Target, the small subunit of nitrite reductase (NADH) from Actinomycetota: MTAIADPTWTLVGRVEDVPMLEGRTTAVDGRRIAIFRLPDGLAAIDAHCPHAAGPLADGIVADSCVTCPLHGRRFDLTTGLALNGDEAVAVHEIREEDGALWVRLA

Starting nanobody (VHH): QVQLQESGGGLVAAGGSLRLSCAASGNISSFYAMGWYRQAPGKERELVASILSSGRTGYADSVKGRFTISRDNAKNTVYLAMASLKPEDTAVYYCAAYRPRLDSSGNNIGTFLSYWGQGTQVTVSS

Modelled complex:
Amino acid sequence: MTAIADPTWTLVGRVEDVPMLEGRTTAVDGRRIAIFRLPDGLAAIDAHCPHAAGPLADGIVADSCVTCPLHGRRFDLTTGLALNGDEAVAVHEIREEDGALWVRLA
Amino acid sequence: QVQLQESGGGLVAAGGSLRLSCAASGNISSFYAMGWYRQAPGKERELVASILSSGRTGYADSVKGRFTISRDNAKNTVYLAMASLKPEDTAVYYCAAYRPRLDSSGNNIGTFLSYWGQGTQVTVSS
């Protein structure tokens, strides 16, 4: 199944626009999404930390987690659960097809 | 009100195995995610393993390959199978569950409510 044929998928950019271990912010149906490139794949999560609305795409990426730049809340990029708090962020589906990045909201 | 009850903790020799269970009073298929956290004496609580309603799982590097999280929606239970246990795994283990927070119209507002169990002690002897 290709993302281009399924209207629940949204084209959000190209894989080369997201450097390894970095995040980029995009929008899907009016919702702000942070996209990350990891050694073992891609991750997409809600863009703002629920603690204080910190921009997660600007966070430090290590060990498949992102650390929010405002107060250091860390989130598992696979499941969205906070490591050092009781918060979570939604994790969305992301797919690469021919260098194009597609997101489907979960 | 959602209640979570952990069980299966205890004393085990290094290299041994344990299986923790977290029974929920509500329907666990309604949760977005569930997870296991642990807190050792003098350390911060840390996320150990997590599972989404979709079945996607995540693990802390320190337990990857040794621990397995799973869920059984029919039994309203989440499990943590722990193998090759080390003294460093000694901690109180907590079950947590996450449900989307909704506005008055029933729309997801982007944050989550969390629910926590009381904890179960795991002690790994050298």

The site lay mostly in target loops, along a stretch from Thr78 to Val91 that mixes leucines and alanines with polar and acidic residues. The nanobody's CDR2 met target Thr78 and Thr79, its framework met Leu81 to Leu83, and its CDR1 and CDR3 covered Asp86 to Val91. Numbering is sequential along each chain and follows no antibody scheme. All structures and outcomes here were computed, and no affinity was measured.

## Mutant 1: position 98

Tyr98→Leu, in CDR3, gave a far poorer predicted binder than the starting design, which remained the parent, meaning the best design so far. Tyr98 had rested against target Leu81, Asp86, Glu87 and Ala88, whereas the mutant could not be placed reliably. Leucine probably lacked the reach and flat face to span that patch.

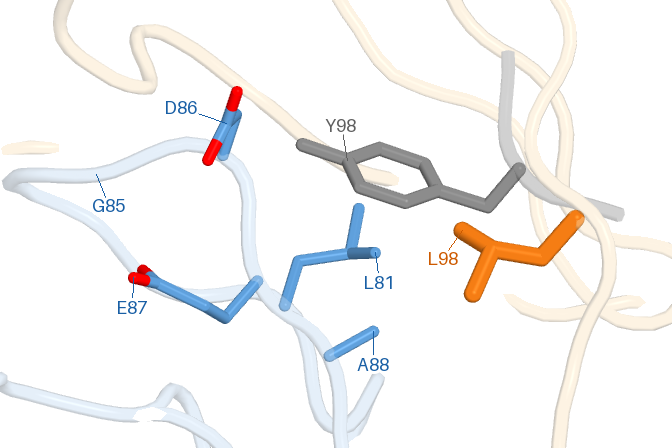
Tyr98→Leu, with the old side chain gray, the new one orange, and target Leu81 and Gly85 to Ala88 blue. These views use one predicted model apiece and draw its polar contacts as dashes; the text goes by what most predictions agree on, which may be fewer bonds.

## Mutant 2: positions 32 and 35

With Tyr32→Lys and Gly35→Gln in CDR1, predicted affinity was much lower. Tyr32 had contacted target Ala90 and hydrogen-bonded to the Val91 backbone, while Gly35 had grazed target Leu81. No dependable complex emerged. Losing the ring or crowding Leu81 could have been responsible.

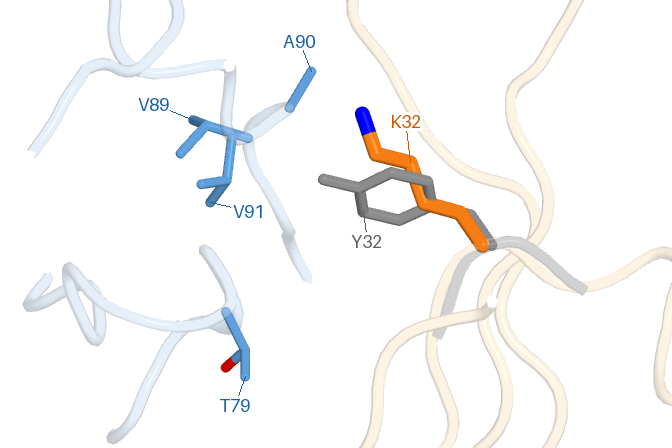
Tyr32→Lys laid onto the parent's pose, near target Val89, Ala90 and Val91.

## Mutant 3: positions 52 and 114

Leu52→His in CDR2, with Ser114→Ala in CDR3, outperformed the parent in silico, and both edits were carried forward. Histidine kept leucine's contact with target Thr79, while alanine gave up serine's hydrogen bond to the target Asp86 backbone.

Elsewhere, binder Tyr37 gained packing against target Asn84 and Gly85, and binder Arg45 bonded to the Asn84 backbone. Binder Tyr98 and Trp116 drew away from target Asp86, and Tyr98 also from Glu87. The closer framework fit may have outweighed those losses, but neither edit could be credited alone.

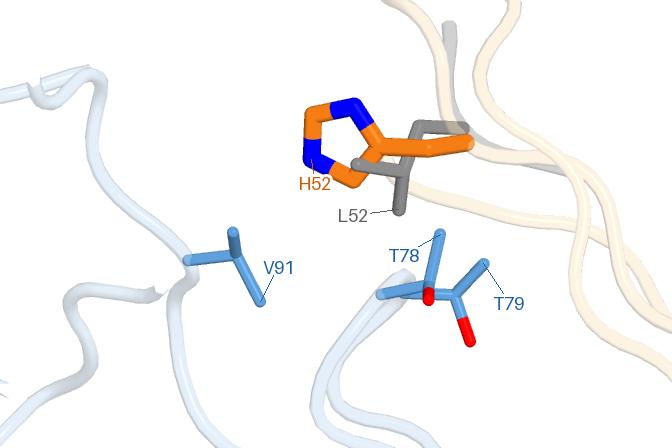
Leu52→His beside target Thr78, Thr79 and Val91.

## Mutant 4: positions 56 and 110

Arg56→Gln in CDR2 and Gly110→Leu in CDR3 lowered predicted affinity sharply against the new parent. Glutamine lay against target Thr78 as arginine had. Leu110 extended glycine's faint contact with target Arg31 to Asp46 and Pro50, still without firm packing. The recently gained contacts of binder Tyr37 and Arg45 disappeared, which may explain the decline.

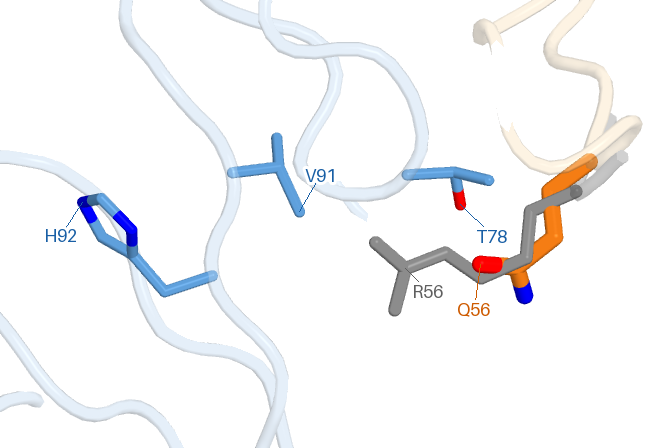
Arg56→Gln with target Thr78, Val91 and His92.

## Mutant 5: positions 57 and 112

Combining Thr57→Ser in CDR2 with Phe112→Val in CDR3 made a much poorer predicted binder. Phe112 had stretched across target Ala88, Val89 and Ala90, but valine reached only Ala88. Binder position 57 was peripheral before and after. Reduced hydrophobic coverage seemed the likelier cause, and new contacts from binder Ser50 to target Asp76 and Leu81 did not compensate.

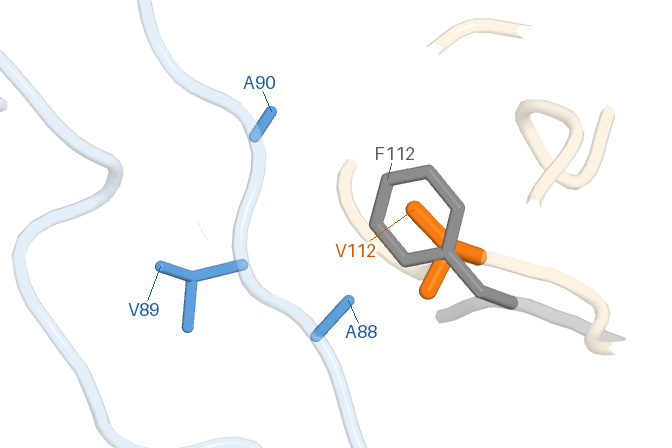
Phe112→Val against target Ala88, Val89 and Ala90.

## Mutant 6: position 52

His52→Ser left predicted affinity about the same, and the parent kept histidine. Serine only brushed target Thr79, where the ring had packed, while binder Ser50 gained contact with target Leu81. Close packing from position 52 therefore appeared dispensable.

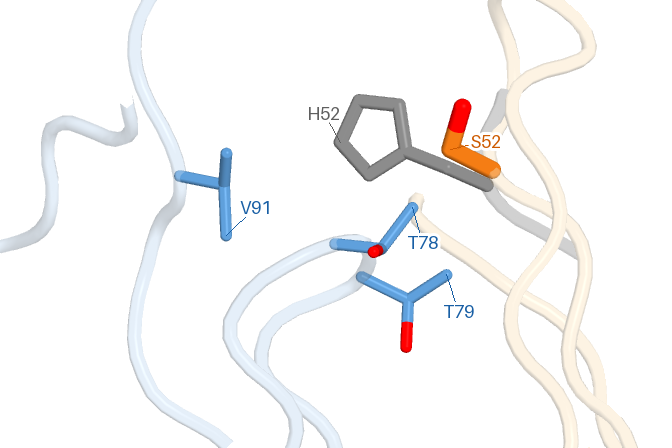
His52→Ser near target Thr78, Thr79 and Val91.

## Mutant 7: positions 33 and 56

Ala33→Phe in CDR1, with Arg56→Ser, underperformed badly in silico. Ala33 had sat against target Leu81, and Arg56 against target Thr78, but the mutant had no trustworthy binding geometry. A phenyl ring may not have fitted where a methyl group did, although shortening residue 56 could also have contributed.

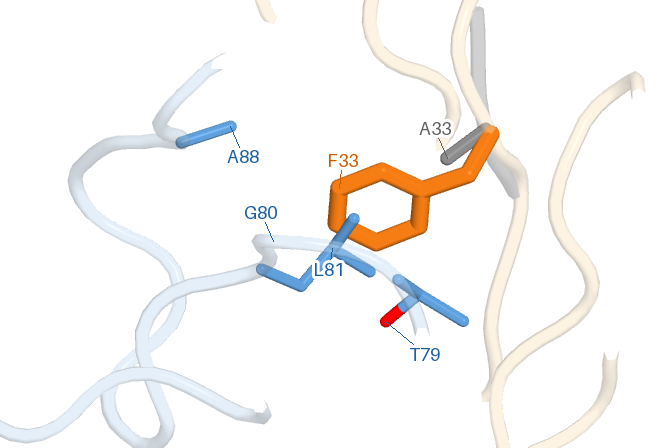
Ala33→Phe laid onto the parent's pose, with target Thr79, Gly80, Leu81 and Ala88.

## Mutant 8: positions 33 and 50

Ala33→Gln and the CDR2 edit Ser50→Val gave far lower predicted affinity. In the parent, Ala33 met target Leu81 and Ser50 hydrogen-bonded to target Thr79. The mutant's placement was uncertain. Both edits added bulk near this target loop, which suggested crowding.

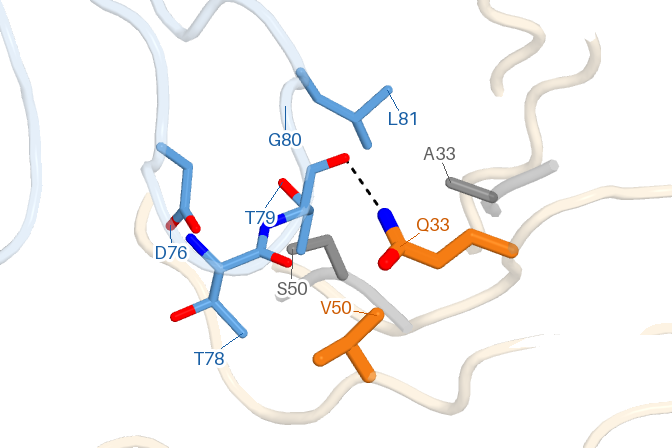
Ala33→Gln and Ser50→Val around target Asp76 and Thr78 to Leu81.

## Mutant 9: position 32

Tyr32→Phe performed about level with the parent in silico and was not adopted. Tyrosine had bonded to the backbone of target Val89 and Val91 and leaned on Ala90. Phenylalanine, lacking the hydroxyl, settled against target Leu81 and Ala88 instead. The new nonpolar packing plausibly offset the lost hydrogen bonds.

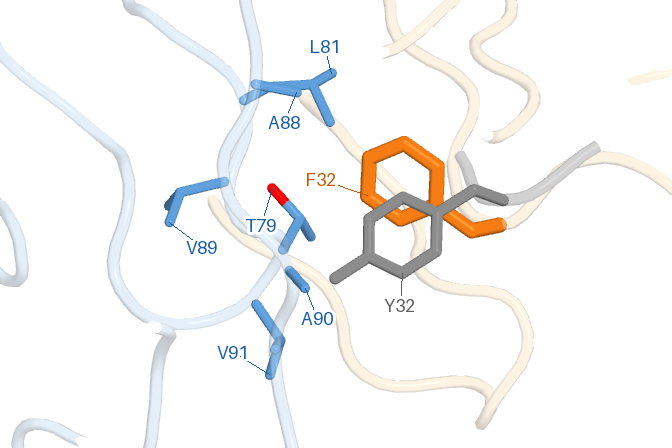
Tyr32→Phe with target Leu81 and Ala88 to Val91.

## Mutant 10: positions 56 and 58

Arg56→Lys and Gly58→Glu, both in CDR2, produced a far poorer predicted binder. Arg56 had contacted target Thr78, and Gly58 had skimmed target Asp76, Thr78 and Thr79. No convincing complex was modelled. Lysine preserved the positive charge, so suspicion fell more on glutamate, which would bring bulk and like charge toward Asp76. Neither edit was tested alone.

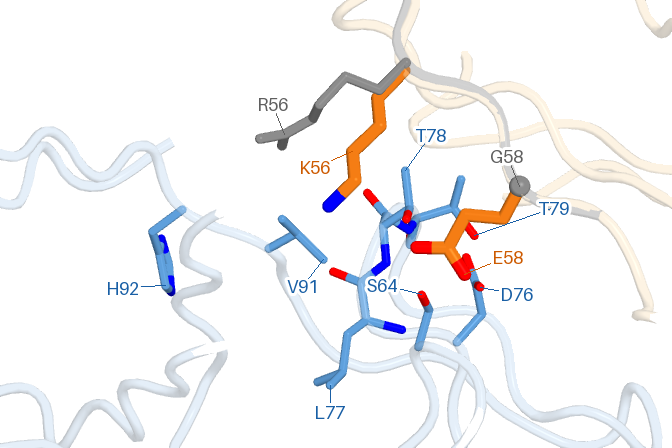
Arg56→Lys and Gly58→Glu laid onto the parent's pose, near target Asp76 to Thr79.

## Mutant 11: position 50

Ser50→Gly gave a better predicted binder, which became the parent. Serine had packed against and hydrogen-bonded to target Thr79, whereas glycine made only light contact with Thr79 and Leu81. Binder Tyr32 also lost its bond to the target Val89 backbone.

These losses did not explain the gain. Removing the side chain may have let the target loop sit more comfortably, consistent with the poor result of the mutant carrying valine here.

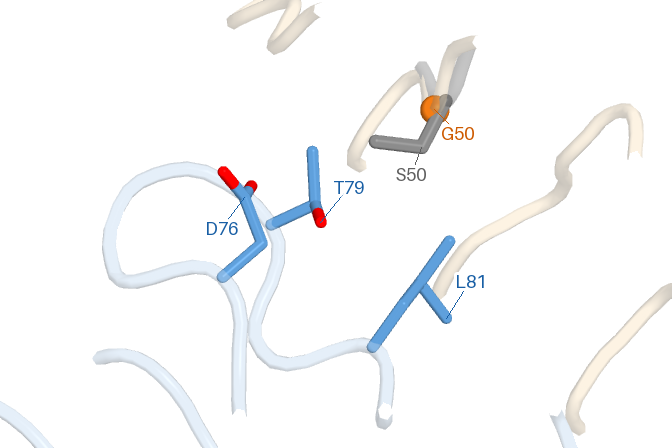
Ser50→Gly beside target Asp76, Thr79 and Leu81.

## Mutant 12: position 35

After Gly35→Leu, predicted affinity fell far below that of the new parent. Glycine had been just within reach of target Leu81, and the mutant found no reliable orientation. Although leucines often pack well together, the target's leucine probably needed the space that glycine left open.

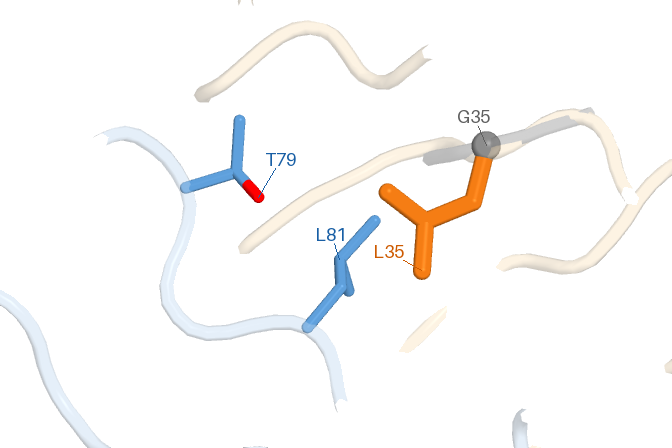
Gly35→Leu laid onto the parent's pose, with target Thr79 and Leu81.

## Mutant 13: positions 35 and 98

Gly35→Ile together with Tyr98→Leu underperformed by a wide margin in silico. In this parent, Tyr98 covered target Leu81, Glu87 and Ala88 and bonded to the Gly85 backbone, while binder Gly35 bordered Leu81. The mutant could not be positioned with confidence. Either edit might have sufficed, given the earlier single edits at these positions.

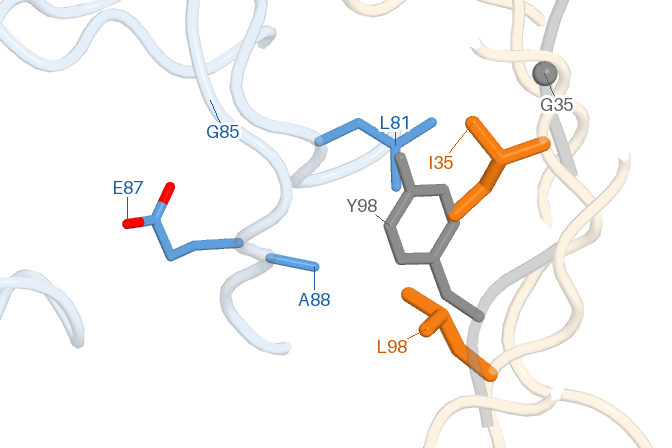
Tyr98→Leu and Gly35→Ile with target Leu81, Gly85, Glu87 and Ala88.

## Mutant 14: positions 108 and 112

The CDR3 edits Asn108→Thr and Phe112→Arg lowered predicted affinity. Residue 108 kept its hydrogen bond to target Arg31, made through the binder's backbone. Arg112 formed no lasting contact where phenylalanine had covered target Ala88 to Ala90. A flexible, charged side chain was probably a poor match for that nonpolar strip.

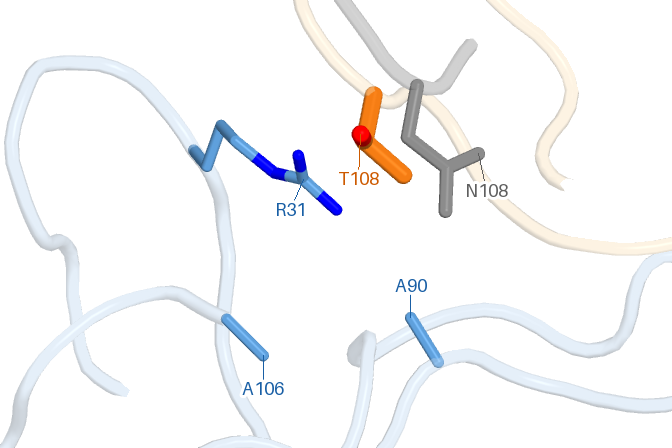
Asn108→Thr with target Arg31, Ala90 and Ala106.

## Mutant 15: positions 32 and 98

Tyr32→Val plus Tyr98→Phe yielded a poorer predicted binder. Valine lost tyrosine's hold on target Ala90 and Val91. Phe98 retained the packing against target Leu81, Glu87 and Ala88 but had no hydroxyl for the Gly85 backbone. Either loss could have mattered.

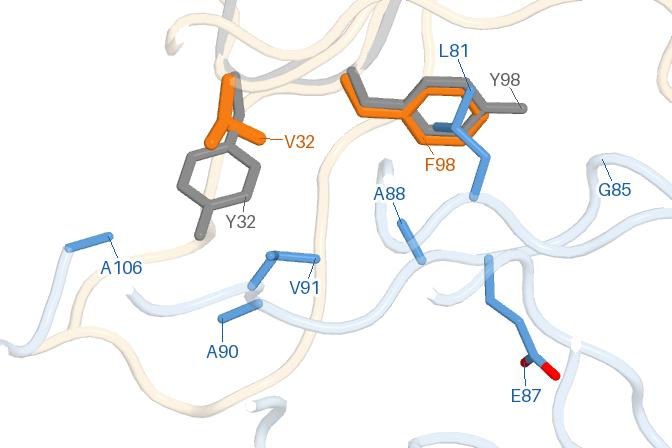
Tyr98→Phe and Tyr32→Val with target Leu81, Gly85, Glu87, Ala88, Ala90 and Val91.

## Mutant 16: positions 56 and 112

With Arg56→Met and Phe112→Trp, predicted affinity was far lower. Methionine kept the contact with target Thr78. Tryptophan still covered target Ala88 to Ala90 and added a bond to the Ala88 backbone. Binder His52 gained a bond to the target Val91 backbone, and binder Trp116 met target Asp86.

However, binder Tyr32 lost its bond to Val91, and binder Tyr37 left target Asn84 and Gly85. The larger ring may have shifted the nanobody, though its effect could not be separated from that of removing arginine.

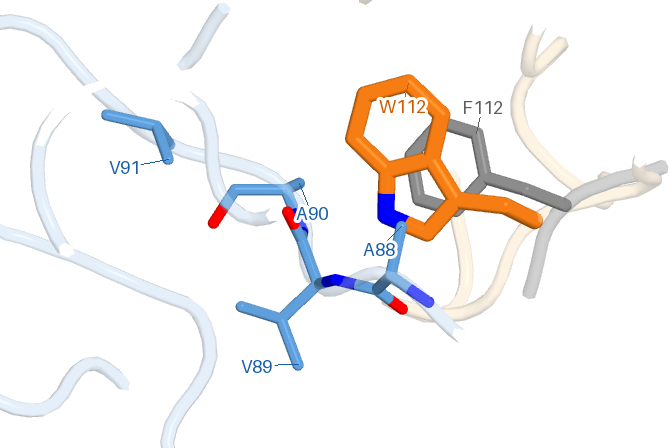
Phe112→Trp against target Ala88 to Val91.

## Final design

The best design was mutant 11, carrying Ser50→Gly, Leu52→His and Ser114→Ala. It was a far better predicted binder than the start, with a confidently modelled interface.

Final sequence: QVQLQESGGGLVAAGGSLRLSCAASGNISSFYAMGWYRQAPGKERELVAGIHSSGRTGYADSVKGRFTISRDNAKNTVYLAMASLKPEDTAVYYCAAYRPRLDSSGNNIGTFLAYWGQGTQVTVSS

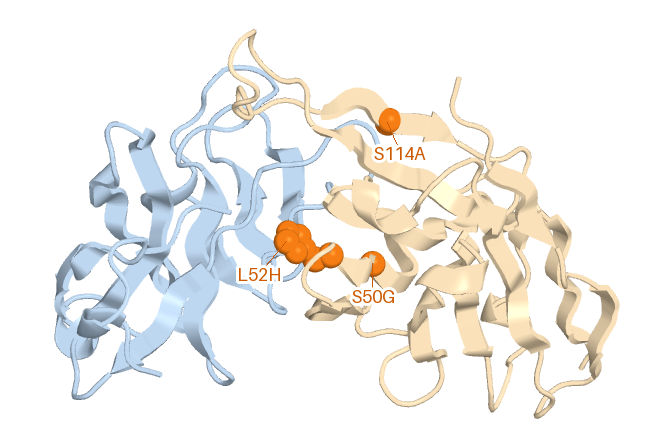
The whole final complex, with the target pale blue, the binder pale orange, and side chains that differ from the start as orange spheres.

## What the predictions favored

The predictions favored aromatic binder residues over target Leu81 and Ala88 to Ala90: tyrosine at 98, phenylalanine at 112, and either of those at 32. Near target Thr79 and Leu81 they favored small binder residues, most clearly glycine at 35 and 50, and probably Ala33 and Gly58. In the final binder's framework, Tyr37, Arg45 and Leu47 hydrogen-bonded to the target backbone from Ala82 to Asn84, and Arg45 formed a salt bridge with target Asp86. Binder position 52 accepted histidine or serine.

The predictions disfavored added bulk around target Leu81 and leucine at binder position 98. Every replacement of binder Arg56 or Phe112 also accompanied lower predicted affinity, though always alongside another edit. Overall, the models favored keeping the aromatic contacts and leaving room for the target loop, even at the cost of a hydrogen bond.